A minibinder for a Streptomyces HD domain-containing protein

An arginine sits in a loop at the N terminus of the target, an HD domain-containing protein from Streptomyces, with glutamates close on either side. From this charged patch the binding site runs across helical surface to a loop of small residues and proline. The structures here are computed, and every change in binding reflects how a prediction rates the interface, with nothing measured.

Target: MELRGVEELMDLLHACRGTPEHGGGPVGPVDLHQHALQTAALLRRSRPADKELQVAGLVHVIGRLLAPGDPARHARIAADAVRHLLGDRVARLVHDSAYATDRGPHVDADALTVRQADEAGRVPGVDAGVLEDWRTLLGLVAEQHSRLGVLD

Starting binder, 92 residues: MSEEDRRKAEELLRETERELFRIFEREKPKLSPENARQLLKILDLEVKRVKRYAKEAKSFEEFERLVDRILENFEDVVKSIRLFDLRQRRRR

Folding the sequences together gives this model.
Amino acid sequence: MELRGVEELMDLLHACRGTPEHGGGPVGPVDLHQHALQTAALLRRSRPADKELQVAGLVHVIGRLLAPGDPARHARIAADAVRHLLGDRVARLVHDSAYATDRGPHVDADALTVRQADEAGRVPGVDAGVLEDWRTLLGLVAEQHSRLGVLD
Amino acid sequence: MSEEDRRKAEELLRETERELFRIFEREKPKLSPENARQLLKILDLEVKRVKRYAKEAKSFEEFERLVDRILENFEDVVKSIRLFDLRQRRRR
């Protein structure tokens, strides 16, 4: 799926309500929608100036919604879904965070930060805010990517 | 778009909505209630997308391409949910 607008992305993130965090089975104590919000909120707290990083955390979940039977494809599906709308850096962070490690010759610190927020952003009962609060930031990131693409 | 292109797009939109619903009804009885609910969520999103594209496409040909992608995406989601449902039944 290739998202063509912020409204489509918002609709997809709203559809994550009541979806199990791992894309299927019984709904645990934190659904996929809440997990997305907690991940983004952790990144906003730790890296307040890096808006693309925060957005990557918010949207990294969407492959789990779209392909519950294909866990090996979640990261690629999510990255491909957002690349056109949110740009290559967001898509790269979404993809690479699934494989990020602090071990080995080529540590990607930003991808690791997203992965660590993903792992931490599963706390039942935490108020991580509402999705609507992210609409403006999503729009700004989408506009910045569109303007850069047009210049070429 | 021309007036004729708008009319053709409206026809294709209705045909696409019917096809999406037909696919869903075909698959629903093969799925657990939980997985059928997940497929219904995606159906609702794809219906919203095709309606938006019918209004926003710059040509009928562009709308046709977008419809093809929507139907392909929905079939991919069906396959993925069906695989997940099958694995759940076998794992208990």

The binder's second helix lays I42 on target L65 and L45 on target D11 and L12, while K48, R49 and R52 form salt bridges with the target's D11 and E8. Its third helix runs from the target's arginine, R4, to the A67–D70 loop. Each candidate makes one substitution in the parent, the best design so far.

F84R, in the binder's third helix, is predicted to be neutral. The phenylalanine packs on target P68, and the arginine keeps that contact and reaches G23, though binder Q38 loses its hydrogen bond to target T19. Arginine's aliphatic stem can apparently stand in for the ring. The parent keeps F84.

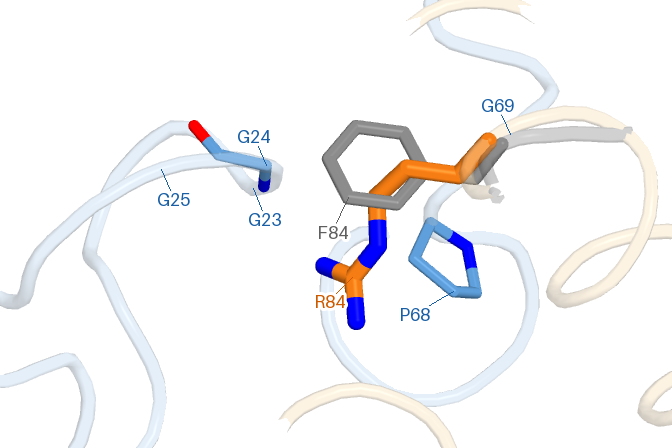
F84R near target G23, G24, G25, P68 and G69, with the old side chain gray, the new one orange and target residues blue. Only one of the repeated predictions is pictured each time, with dashes for its possible hydrogen bonds; the description keeps to bonds found in a majority of the models.

I81M, about a turn earlier, is predicted to weaken binding greatly. Both side chains touch target P68, but with methionine, binder I42 leaves target L65 and binder S80 loses its hydrogen bond to target D70. The compact, branched isoleucine may seat the helices in a way the flexible methionine cannot, and it stays.

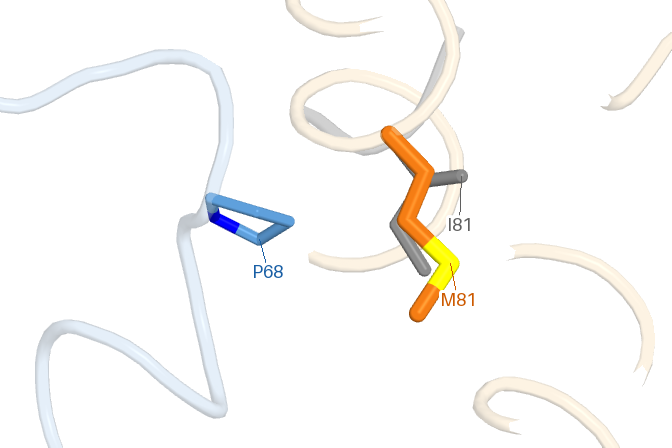
I81M beside target P68.

With L83D, computed binding goes down. Leucine rests on target G69, whereas aspartate finds no lasting partner, and binder S80 loses its backbone hydrogen bond to G69 and its bond to D70. A carboxylate is probably ill suited to a spot so near the acidic D70. The substitution is dropped.

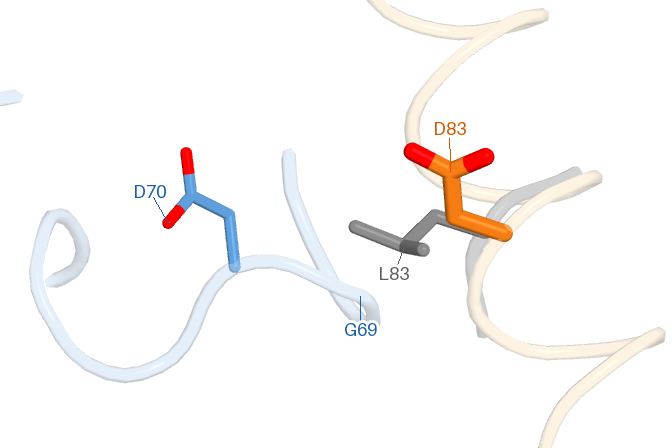
L83D with target G69 and D70.

R49P, in the second helix, is computed to be strongly unfavorable. The arginine packs on target M1 and E8, hydrogen-bonds to the E2 backbone and pairs with E8's charge. With proline, the prediction cannot place the binder reliably. Proline removes that side chain and also tends to break helices, so either could be responsible. R49 remains.

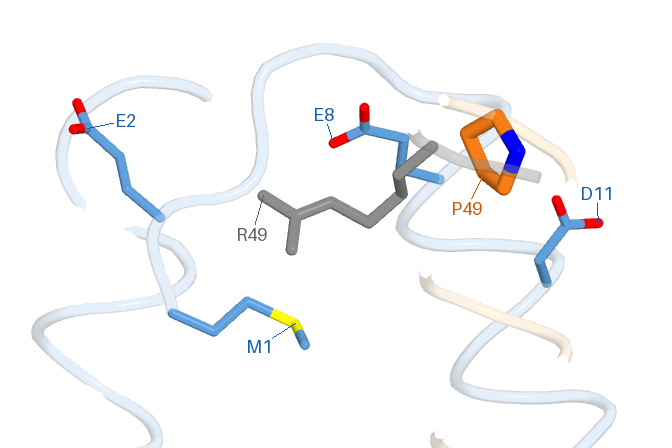
R49P, laid onto the parent's pose, with target M1, E2, E8 and D11.

For L66F, in the third helix, the predicted effect is negative. Phenylalanine packs on target R4 as leucine does, but binder Y53 loses its packing and hydrogen bond with target E8, and binder R69 its salt bridge with target E2. The larger ring seems to disturb its neighbors, and leucine is retained.

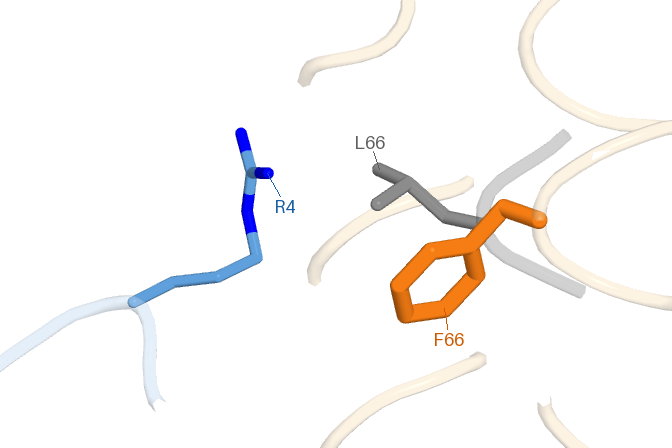
L66F against target R4.

R69E, a turn further along, is predicted to strengthen binding. Arginine pairs with target E2 but lies near the like charge of R4. Glutamate reverses this, pairing with R4 and lying near E2, which suggests that R4 is the more valuable partner. Binder K41 and F84 also gain packing on target A15 and G23, respectively, although binder R49 now sits close to R4. This candidate becomes the parent.

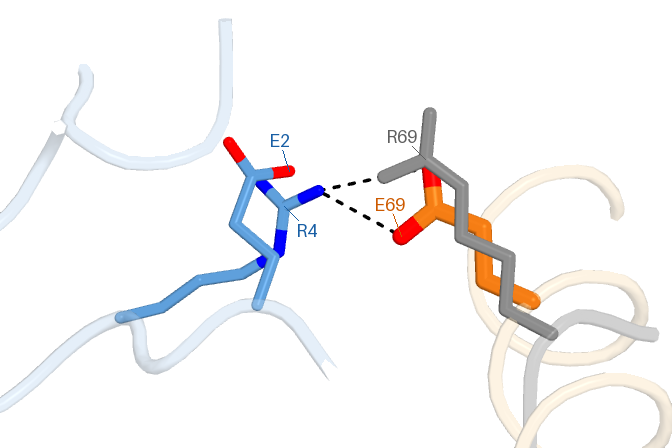
R69E with target E2 and R4.

E56K, in the second helix, leaves computed binding about level. Glutamate has no consistent contact, and lysine only grazes target L151 and D152, while binder K48 loses its salt bridge with target D11. Charge seems to matter little at this peripheral position, and the parent is unchanged.

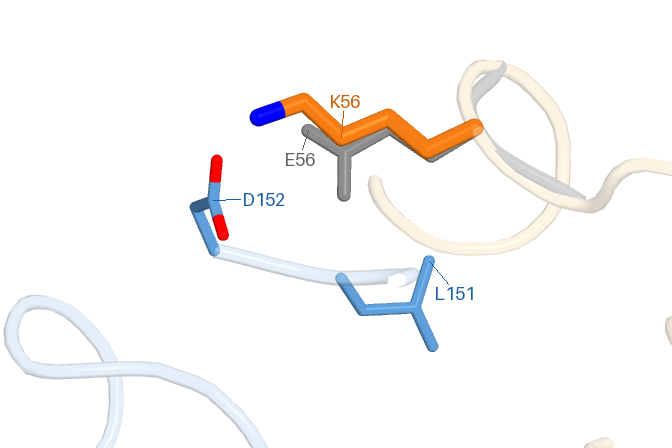
E56K near target L151 and D152.

K48F is predicted to be deleterious. The lysine, on the second helix, forms a salt bridge with target D11, which phenylalanine merely brushes. Binder Q38 gains packing on target T19, while binder F84 comes off target G24. Since E56K loses the same bridge at no clear cost, the trouble may partly be a nonpolar ring facing a carboxylate. Lysine stays.

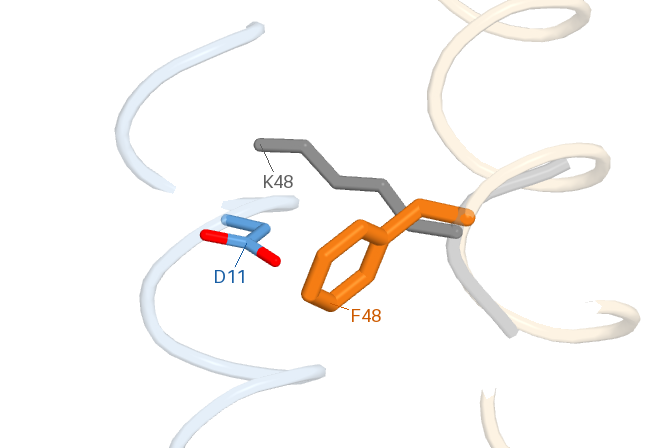
K48F facing target D11.

With E62Q, in the third helix, computed binding goes up. The glutamate, paired with target R4 in the starting design, only skims target L151 in the current parent. Glutamine packs on target D152 and hydrogen-bonds to it. An amide can donate a hydrogen bond where a carboxylate would be repelled, which plausibly explains the gain. The parent now carries both R69E and E62Q.

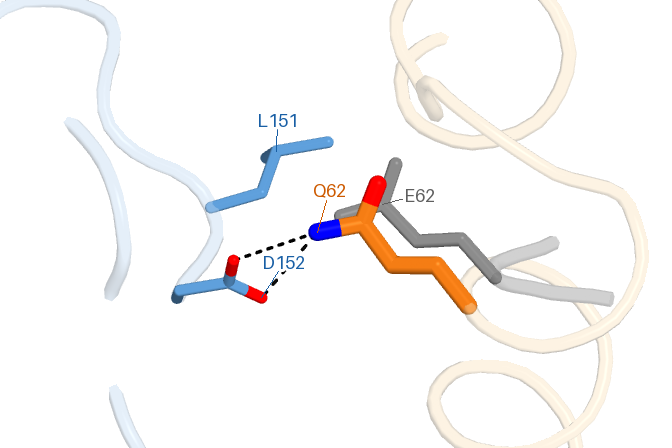
E62Q with target L151 and D152.

E46M, in the second helix, is computed to make little difference. Methionine packs on target M1, which glutamate hardly reaches, but binder N73 loses its hydrogen bond to the M1 backbone. The gain and loss may cancel, and the substitution is not kept.

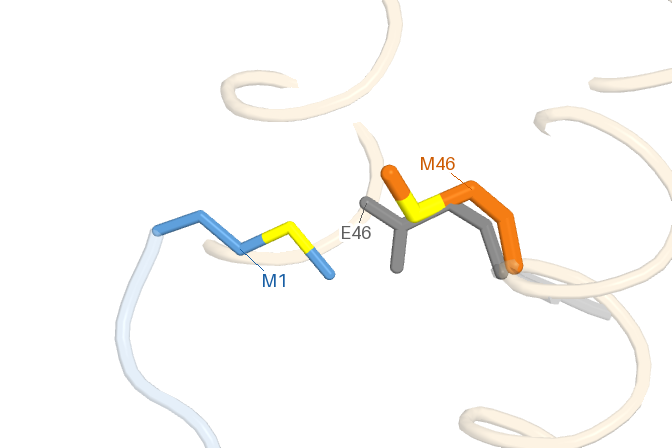
E46M beside target M1.

The predicted effect of E69D is neutral. The shorter acid preserves the salt bridge with target R4 and no longer lies near target E2, and binder K48 gains a bridge to target E7. Negative charge appears to count for more than length here. The parent keeps glutamate.

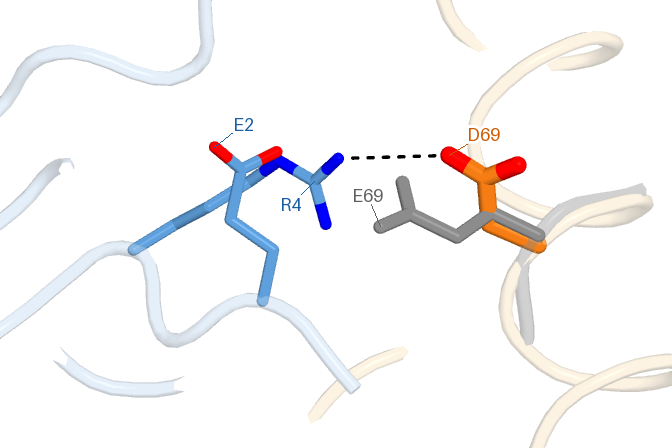
E69D with target E2 and R4.

R87Q, late in the third helix, is also predicted to be neutral. Both residues hydrogen-bond to the backbone of target G69, so a donor seems sufficient, with or without a charge. Arginine carries forward.

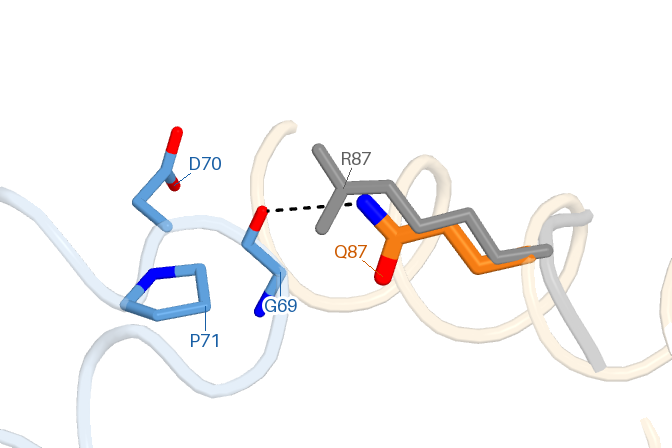
R87Q near target G69, D70 and P71.

E56Y is computed to be unfavorable. Glutamate lightly touches target L151, and tyrosine makes no stable contact. Binder R91 gains a hydrogen bond to the target G24 backbone, but binder K48 loses its bridge to target D11, and binder R52 loses both its bridge to target E8 and its bond to the R4 backbone. As lysine is tolerated here, the ring may be unsettling R52, a turn away. E56 stays.

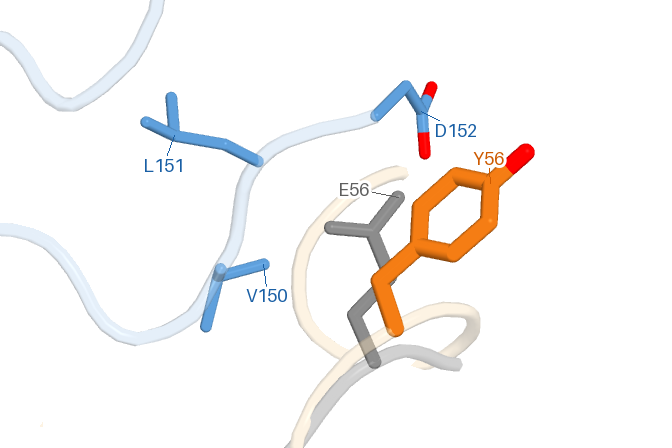
E56Y near target V150, L151 and D152.

R14K has no appreciable predicted effect. The position lies in the binder's first helix, where neither side chain engages the target, and the charge is conserved. The parent stands.

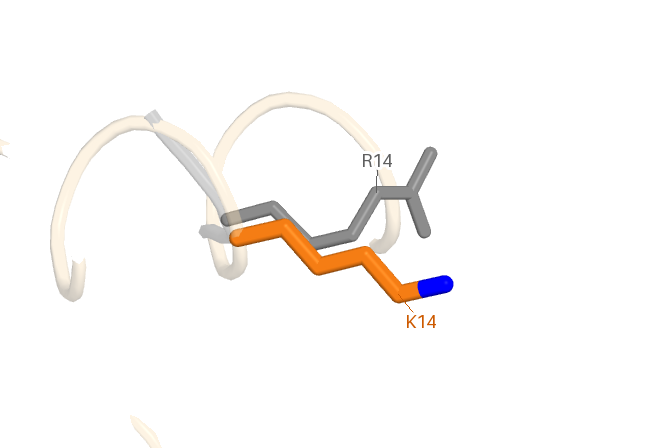
R14K, with no target residue near enough to be drawn.

With E69W, computed binding goes down sharply. Tryptophan spreads over target M1, E2 and R4 but gives up the salt bridge to R4. Binder L66 also comes off R4, and binder Y53 stops packing on target E8. The added surface apparently cannot repay the lost charge pair and disturbed packing, so the candidate is set aside.

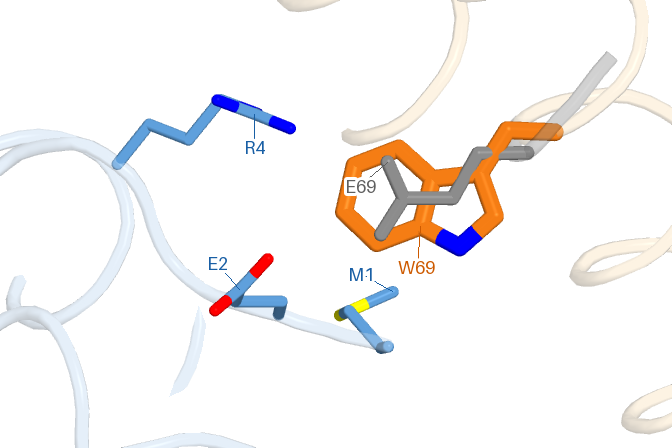
E69W with target M1, E2 and R4.

E69R, which restores the starting residue alongside Q62, is predicted to weaken binding. The salt bridge switches from target R4 back to target E2, again suggesting that R4 is the better partner. Glutamate is retained.

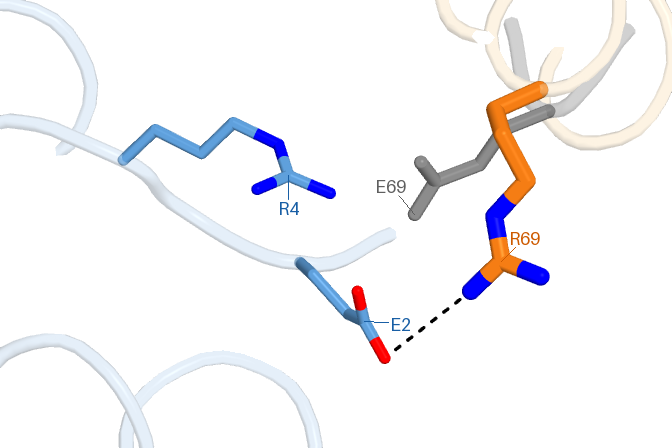
E69R with target E2 and R4.

The best design overall carries R69E and E62Q. Its interface is modelled with confidence, and it is predicted to bind better than the starting design.

Final binder: MSEEDRRKAEELLRETERELFRIFEREKPKLSPENARQLLKILDLEVKRVKRYAKEAKSFEQFERLVDEILENFEDVVKSIRLFDLRQRRRR

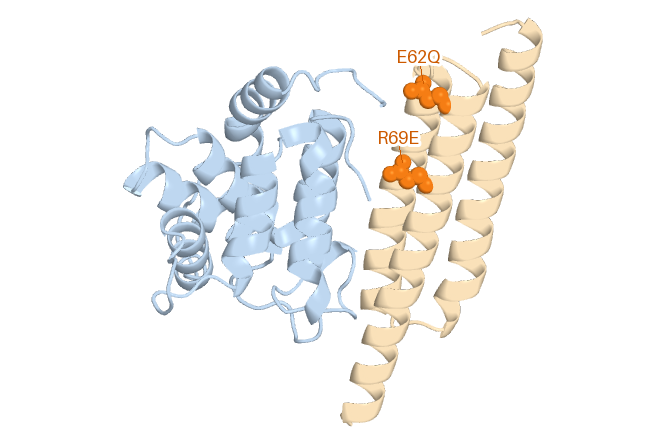
The final complex, with the target pale blue, the binder pale orange and the side chains that differ from the start as orange spheres.

The predictions favor a binder that answers target R4 with an acid at position 69, either glutamate or aspartate, and offers target D152 a neutral amide at 62. Along the second helix, they favor keeping K48 opposite target D11 and R49 opposite target E8. Binder R52 and Y53 also hold E8, and I42 and L45 supply nonpolar packing, though none of these four is varied. At the target's P68–G69 loop, the preference is for isoleucine at 81 and leucine at 83, beside the hydrogen bonds of S80. There is latitude at 84, where either side chain packs on P68, and at 87, where either donor serves.

The changes to avoid, by these predictions, are proline at 49, methionine at 81, aspartate at 83, arginine at 69, and the aromatic substitutions at 48, 56, 66 and 69. Around the target's charged N terminus, well-matched charges and hydrogen bonds are expected to do more for binding than added bulk.